Q: The target is an MPN domain-containing protein from Nitrososphaerota, possibly a single domain of it.

Target sequence: MIRIPRKVVDELSNDVSRRYPEEACGLLIGRLDSGIRMVRYHVSTKNSHVGERNRRYLIDPLEYMRIEDEAARNGEMVVGVYHSHPDAPAIPSNFDHLNAVPFLSYVILSVSRGRVVEISAWFLNEVAWKLERDLLEVVE

Starting nanobody, numbered sequentially like the target: QVQLQESGGGLVQAGGSLRLSCVASGRYFRYMAIVWFRQAPGKERKFVAAIYKGETTAAESVKGRFTISRDNAKNTVHLQMNSLKPEDTAVYYCHSYFVASEDGYWGKGTQVTVSS

Folding the sequences together gives this model.
């Protein structure tokens, strides 16, 4: 399960809408508590993918390291990655499946004509090696 | 970019041990996910064990027998395989990727054969 404050959901939605029609991406920062990923804030990141940024994303490893190191200094961690699917469903692509890790939540936002129409969370099933739908809870 | 080299496979008697190594290049190594998979002849590739930062996980079939560890100074991940069974016979592959990227890398594999 991943829990995301309403305020953060609104910030994610604004971020991915502004970057439409490219795939937006970034990190979800918080804590792991009894198997639940508790998101506190997000960090928007540049999509550094060369070429197909409307269908793929890449976060620069140096940027990822700086963000993760800063979170660690505050006793926090990267608990997930978010990215958008411009004009496509909030369902993992083949690329999303192949590059998942068992430790992170994957949050996908579907953006249709610059508006978010669906948000989903996914977590890797280690037996099938496929992302499976996870519970996403928005907290007030 | 990352280049991966697996080593440490071979022929071993049931109940024996092997230590596989996966050496990766690059200063981003400690931020990469490293995942061991295995593939027996005619079968689908199966997850064995993974490490990301200090977090590890292993498939139920190998839990307690296989241990994954990371040596960041040598850019190396180890898979210590103990109490080997004939069912562990497979080609073992190291897969490495940055968790916020589609740029994943595969080694060529190393054969492990466990005889009765």
């Amino acid at each position: 399960m991943i829990r995301i404050p309403r305020k953060v959901v609104d910030e994610l939605s604004n971020d991915v809408s502004r970057r439409y029609p490219e795939e937006a991406c970034g990190l979800l920062i918080g804590r792991l508590d009894s198997g639940i990923r508790m998101v506190r804030y997000h960090v928007s990141t540049k999509n550094s993918h060369v070429g197909e940024r409307n269908r793929r994303y890449l976060i620069d490893p140096l940027e990822y390291m700086r963000i993760e190191d800063e979170a660690a200094r505050n006793g926090e961690m990267v608990v997930g990655v978010y990215h958008s699917h411009p004009d496509a469903p909030a369902i993992p692509s083949n690329f999303d499946h192949l590059n998942a890790v068992p430790f992170l939540s994957y949050v996908i936002l579907s953006v249709s004509r610059g508006r978010v129409v669906e948000i989903s969370a996914w977590f890797l099933n280690e037996v099938a090696w496929k992302l499976e739908r996870d519970l996403l809870e928005v907290v007030e | 970019q990352v280049q991966l080299q697996e080593s440490g496979g071979g022929l071993v008697q049931a109940g024996g041990s092997l230590r596989l190594s996966c050496v990766a290049s690059g200063r981003y190594f400690r931020y990469m996910a490293i995942v061991w998979f295995r593939q027996a002849p005619g079968k689908e590739r199966k997850f064995v064990a993974a490490i990301y930062k200090g977090e590890t996980t292993a498939a139920e079939s190998v839990k307690g027998r296989f241990t994954i560890s990371r040596d960041n100074a040598k850019n190396t991940v180890h898979l210590q395989m103990n109490s080997l069974k004939p069912e562990d016979t497979a080609v073992y592959y190291c897969h490495s990727y940055f968790v916020a990227s589609e740029d994943g890398y595969w080694g060529k594999g190393t054969q492990v054969t466990v005889s009765s």

A: All structures and binding effects here are computed predictions, not experimental measurements.

Q: What does histidine in place of the nanobody's Tyr31 do to target engagement?

A: Predicted engagement is stronger. In CDR1, Tyr31 rests on Met65 and Glu68 of a target helix and hydrogen-bonds to its Asp69. Histidine keeps the packing but bonds to Glu68. The binder's Arg30 now forms a salt bridge with Asp69, and its Tyr52 also bonds to Glu68. The smaller ring may let this polar network settle, despite some contacts lost elsewhere. This mutant becomes the incumbent, the best design so far.

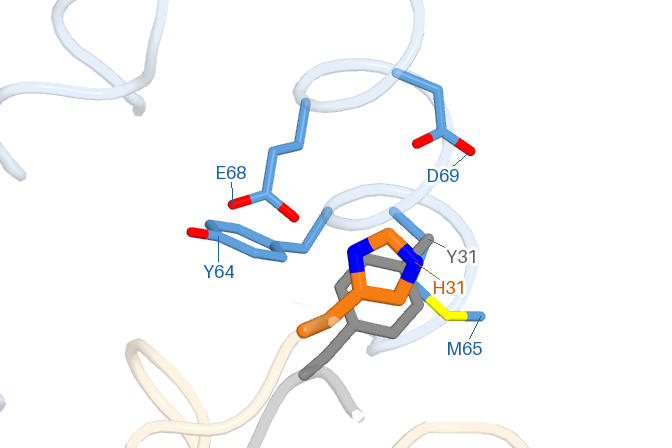
Histidine in place of Tyr31 near target Met65, Glu68 and Asp69, with the old side chain gray, the new one orange and target residues blue. Here and below, any dashes link polar atoms that lie close in one sampled model; the text counts only contacts that most of the models share.

Q: Lysine in place of His31, phenylalanine in place of Val99 and leucine in place of Asp103: tighter, looser or the same?

A: Far looser, by prediction, with no reliable binding arrangement. In CDR3, the incumbent's Val99 nestles among target Tyr64, Val101 and Leu104, while Asp103 has no lasting contact. Phenylalanine might crowd that pocket, or lysine disrupt the network around His31, but the effects cannot be separated.

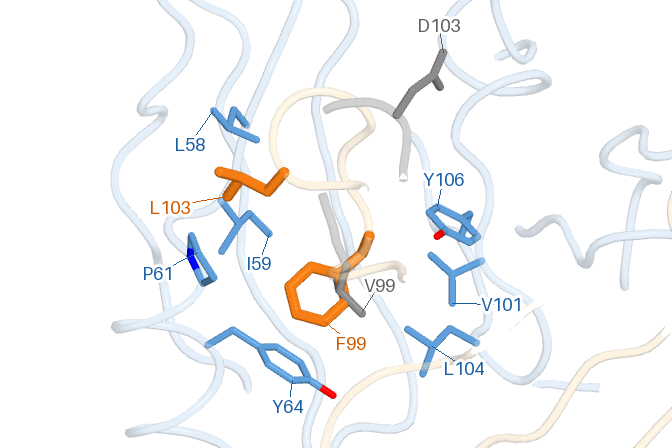
Phenylalanine in place of Val99 and leucine in place of Asp103, with target Tyr64, Val101 and Leu104.

Q: Does affinity rise or fall with aspartate in place of His31, alanine in place of Tyr52 and isoleucine in place of Ala100?

A: Predicted affinity falls sharply, and the complex cannot be placed with confidence. Aspartate would bring negative charge toward the target's acidic Glu68 and Asp69. Alanine cannot make CDR2 Tyr52's hydrogen bonds to target Tyr64 and Glu68. Branched isoleucine might also disturb Ala100's backbone pairing with target Ile59. Any could contribute.

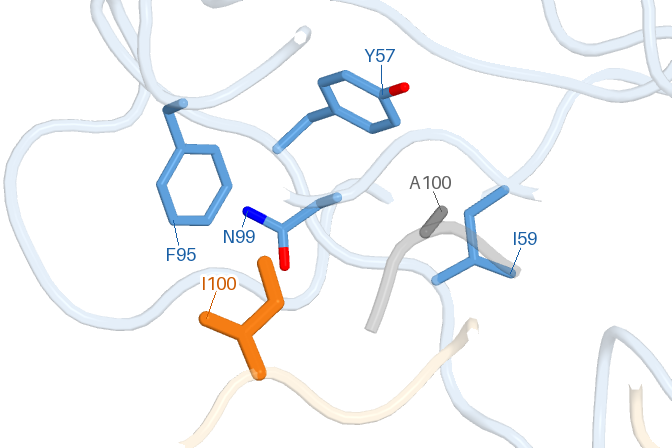
Isoleucine in place of Ala100, laid onto the incumbent's pose beside target Tyr57 and Ile59.

Q: Would threonine in place of Tyr97 make the binder better?

A: Probably not; it looks unchanged in the predictions. In CDR3, Tyr97 lies against target Val101 and Trp129 and hydrogen-bonds to the latter, whereas threonine only grazes Val101. The ring appears dispensable, but the incumbent stays.

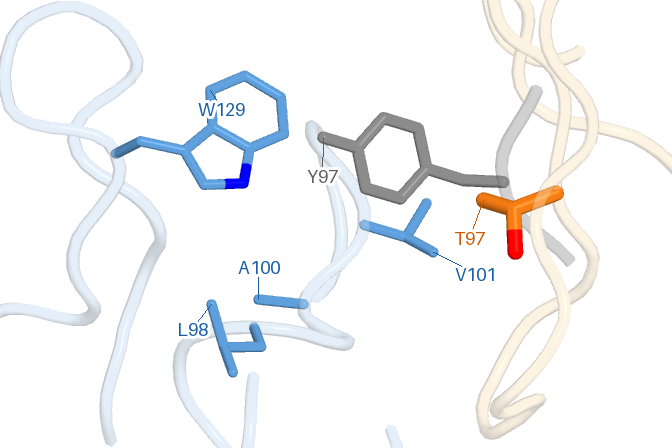
Threonine in place of Tyr97, near target Val101 and Trp129.

Q: Would methionine in place of Ala100 help or hurt the interaction?

A: Neither, really, as modelled. It retains alanine's contacts with target Tyr57 and Ile59, including the backbone hydrogen bond, and also reaches Phe95, Asn99 and Tyr106. A long, flexible side chain evidently fits, but the extra contact brings no clear benefit, so alanine remains.

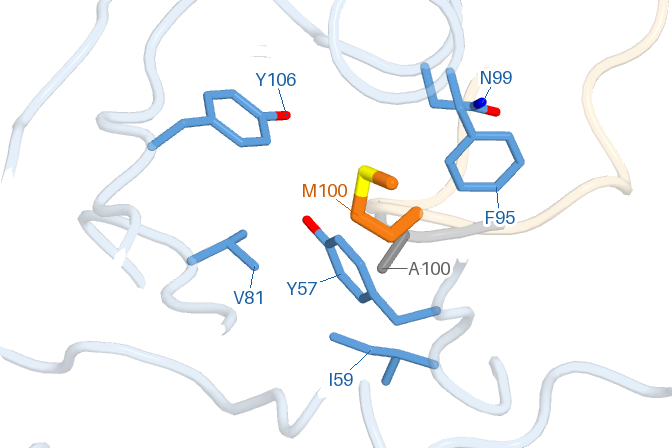
Methionine in place of Ala100, among target Tyr57, Ile59, Phe95, Asn99 and Tyr106.

Q: What follows for engagement from serine in place of Tyr52 and glutamate in place of Asp103?

A: Much weaker engagement is predicted, with no dependable docking. Serine is probably too short to bond to target Tyr64 and Glu68, and has no ring to lay against Phe103. Since the binder's Asp103 has no stable contact, losing Tyr52 is the likelier cause, though it is not tested alone.

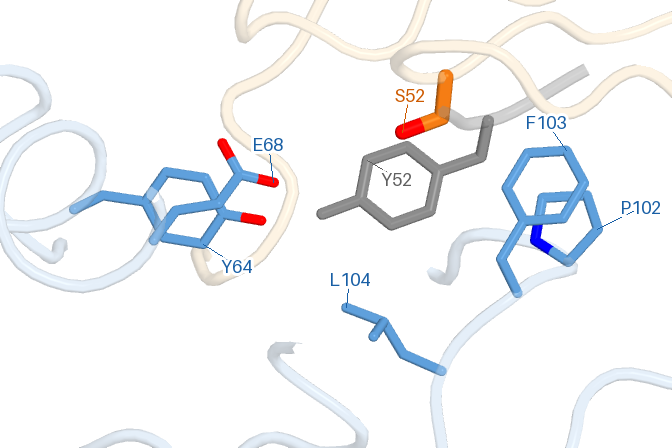
Serine in place of Tyr52, near target Tyr64, Glu68 and Phe103.

Q: What is the verdict on arginine in place of His31 and tyrosine in place of Ser101?

A: Far looser in the prediction, which yields no trustworthy complex. Arginine's charge should complement the acidic target helix, but its length may not suit histidine's seat on Met65 and Glu68. In CDR3, Ser101 only brushes target Leu58 and Asn99, and tyrosine could be too bulky there. Neither can be singled out.

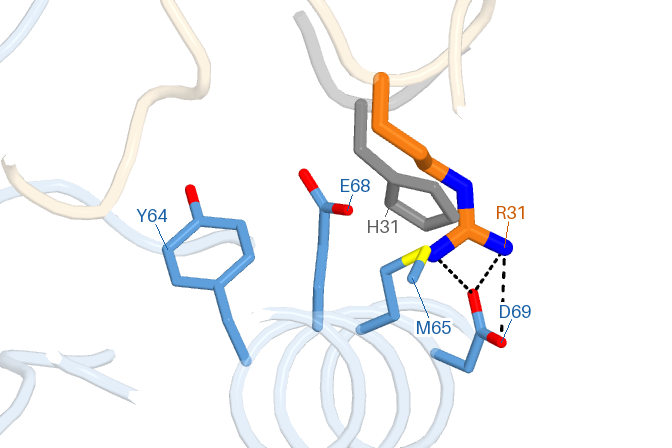
Arginine in place of His31, facing target Met65, Glu68 and Asp69.

Q: Does the binder gain or lose affinity with lysine in place of Arg30 and leucine in place of Val99?

A: Neither; predicted affinity is roughly conserved. Lysine gives up arginine's salt bridge and only skims target Glu68 and Asp69. Leucine meets the same target Tyr64, Val101 and Leu104 as valine. The salt bridge seems nonessential, unless other changes compensate. The incumbent holds.

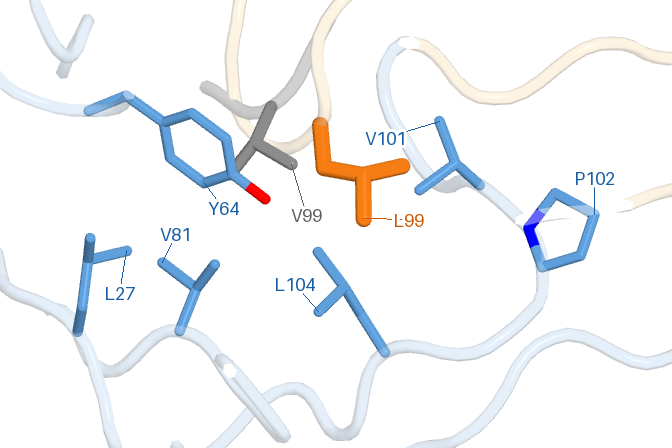
Leucine in place of Val99, among target Tyr64, Val101 and Leu104.

Q: Would valine in place of Thr56, valine in place of Tyr97 and tryptophan in place of Phe98 improve the binder?

A: Probably not; the prediction is worse. Position 56 loses its faint touch on target Phe103, position 97 trades target Trp129 for Asn99, and tryptophan sits on target Pro61 as phenylalanine does. The nanobody shifts, breaking the links from its Arg30 and His31 to the acidic helix. That may explain the decline, without showing which mutation causes it.

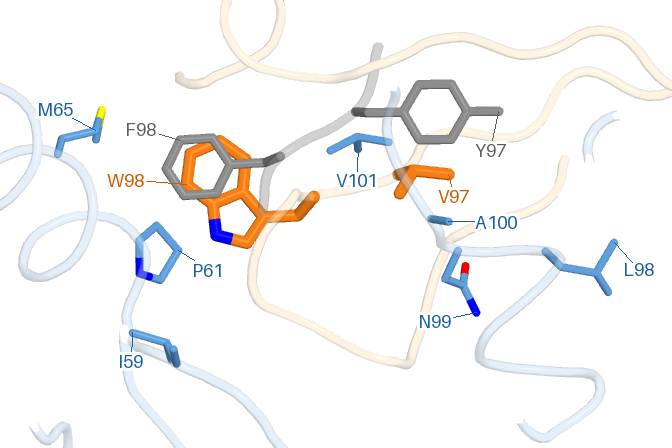
Valine in place of Tyr97 and tryptophan in place of Phe98, with target Pro61, Asn99 and Val101.

Q: Does isoleucine in place of Val99 help or hurt?

A: Neither is expected. Isoleucine touches the same target Tyr64, Val101 and Leu104, so this hydrophobic pocket seems to accept an extra carbon without rewarding it. Valine stays.

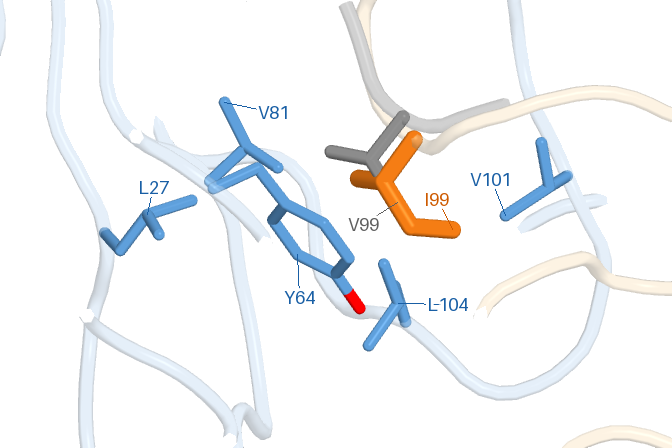
Isoleucine in place of Val99, beside target Tyr64, Val101 and Leu104.

Q: How does tyrosine in place of Ile51 affect engagement?

A: It is predicted to weaken. Either side chain makes only glancing contact with target Phe103 from CDR2, so the effect looks indirect. Despite new CDR3 contacts, the binder loses Arg30's salt bridge, His31's hydrogen bond and Ala50's packing on Phe103. The larger ring may nudge the surrounding loops.

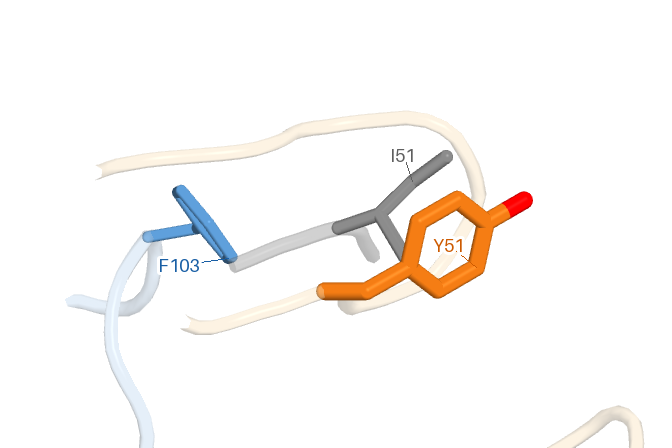
Tyrosine in place of Ile51, near target Phe103.

Q: Glutamine in place of Tyr97 and glycine in place of Glu102: is binding tighter, looser or the same?

A: Tighter, as computed. Glutamine keeps tyrosine's contact with target Val101 but lets go of Trp129. Glu102 leans on target Leu58, whereas glycine hydrogen-bonds through its backbone to target Asn99. The binder's Ala33 also gains contact with Val101. Glycine's flexibility may help CDR3 settle, though the credit belongs to the pair. Both enter the new incumbent.

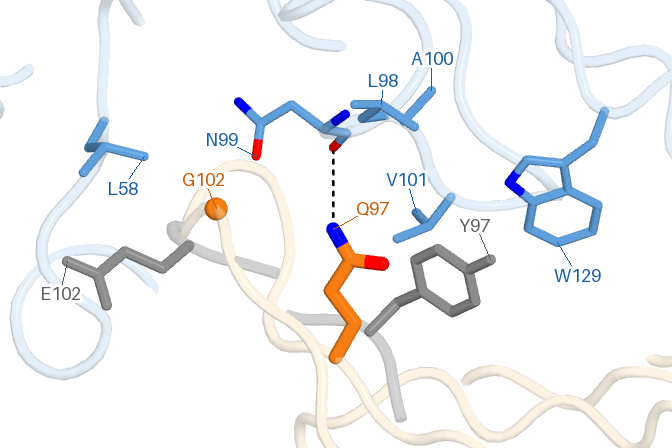
Glutamine in place of Tyr97 and glycine in place of Glu102, with target Leu58, Asn99, Val101 and Trp129.

Q: Is affinity gained or lost with glycine in place of Thr57?

A: Predicted affinity is gained. In CDR2, threonine presses on target Phe103 and Glu126, while glycine scarcely reaches Phe103. Nearby contacts rearrange, with the binder's Ala33 moving to target Pro102 and its Phe47 to target Val127. Removing the side chain may ease the fit, but the contacts give no clear explanation. Glycine is carried forward.

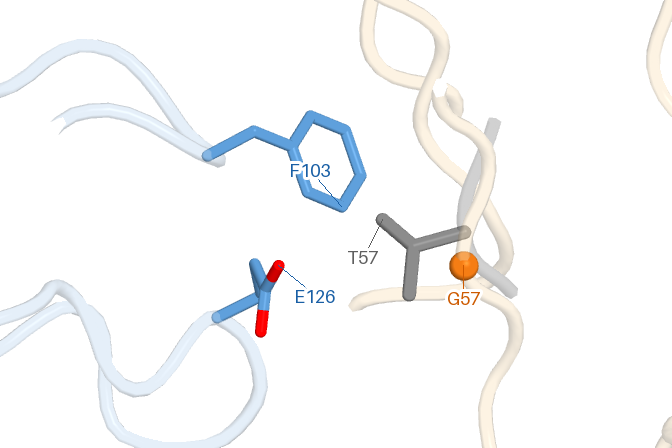
Glycine in place of Thr57, near target Phe103 and Glu126.

Q: Would leucine in place of Phe98 make a better binder?

A: Probably not; predicted binding is about level. Phenylalanine covers target Pro61 and Tyr64, and leucine only Pro61. A nonpolar side chain without a ring seems sufficient, but the incumbent keeps phenylalanine.

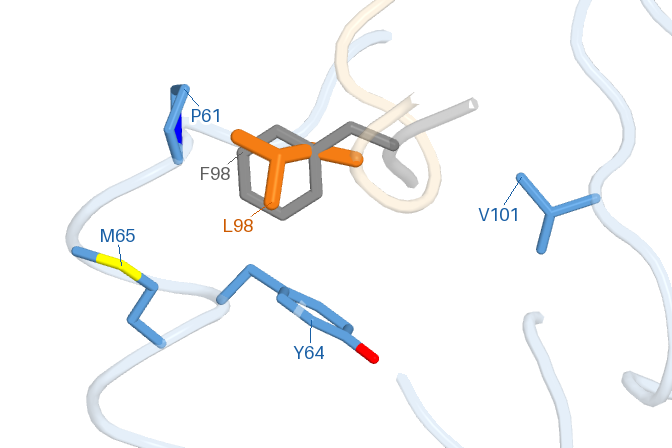
Leucine in place of Phe98, beside target Pro61 and Tyr64.

Q: Would valine in place of Ala33, glutamine in place of Glu55 and proline in place of Val99 help or hurt?

A: They are predicted to help. In CDR1, valine contacts target Val101 and Phe103, where alanine meets Pro102. In CDR2, glutamine gives up the salt bridge to target Arg37, keeps Leu32 and Phe103, and adds Met77. Proline stays against target Tyr64 and Val101, exchanging Val81 for Leu104. Better nonpolar fit and a stiffer CDR3 are plausible reasons, though no mutation is isolated. All three are kept.

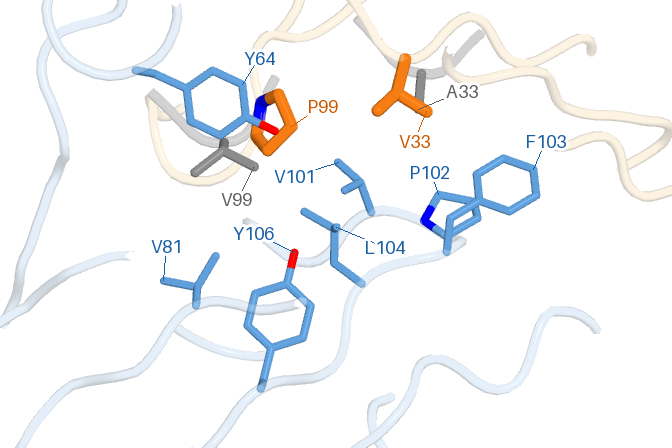
Proline in place of Val99 and valine in place of Ala33, with target Tyr64, Val101, Phe103 and Leu104.

Q: Which design is best overall?

A: That last mutant, which is predicted to bind far better than the start, with a confidently modelled interface. It carries His31, Val33, Gln55, Gly57, Gln97, Pro99 and Gly102.

Final sequence: QVQLQESGGGLVQAGGSLRLSCVASGRYFRHMVIVWFRQAPGKERKFVAAIYKGQTGAAESVKGRFTISRDNAKNTVHLQMNSLKPEDTAVYYCHSQFPASGDGYWGKGTQVTVSS

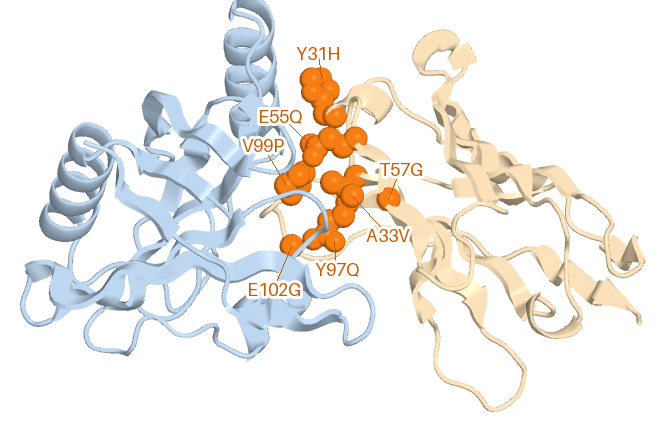
The whole final complex, with the target pale blue, the binder pale orange and side chains that differ from the start as orange spheres.

Q: What does this target want from a binder?

A: The predictions favor hydrogen-bond donors and positive charge against the target's acidic helix: His31, Tyr52 and Lys53 at its Glu68, and Arg30 at its Asp69. They favor nonpolar cover for the target's loop from Val101 to Leu104, supplied by binder Val33, Val35, Ala50 and an aliphatic residue at 99, here proline. Framework Phe37 and Phe47 cover target Trp129, while binder Tyr28 and Phe98 rest on the helix.

CDR3 relies partly on backbone hydrogen bonds, from Ala100 to target Ile59 and from Gly102 to target Asn99. Glycine is favored at binder position 57, and 97 needs no ring.

The predictions argue against tyrosine at binder position 51. Charged residues at 31 and small ones at 52 also look risky, though they appear only alongside other mutations. Extra bulk at 99 or 100 earns nothing by itself, so fit seems to matter more than added contact.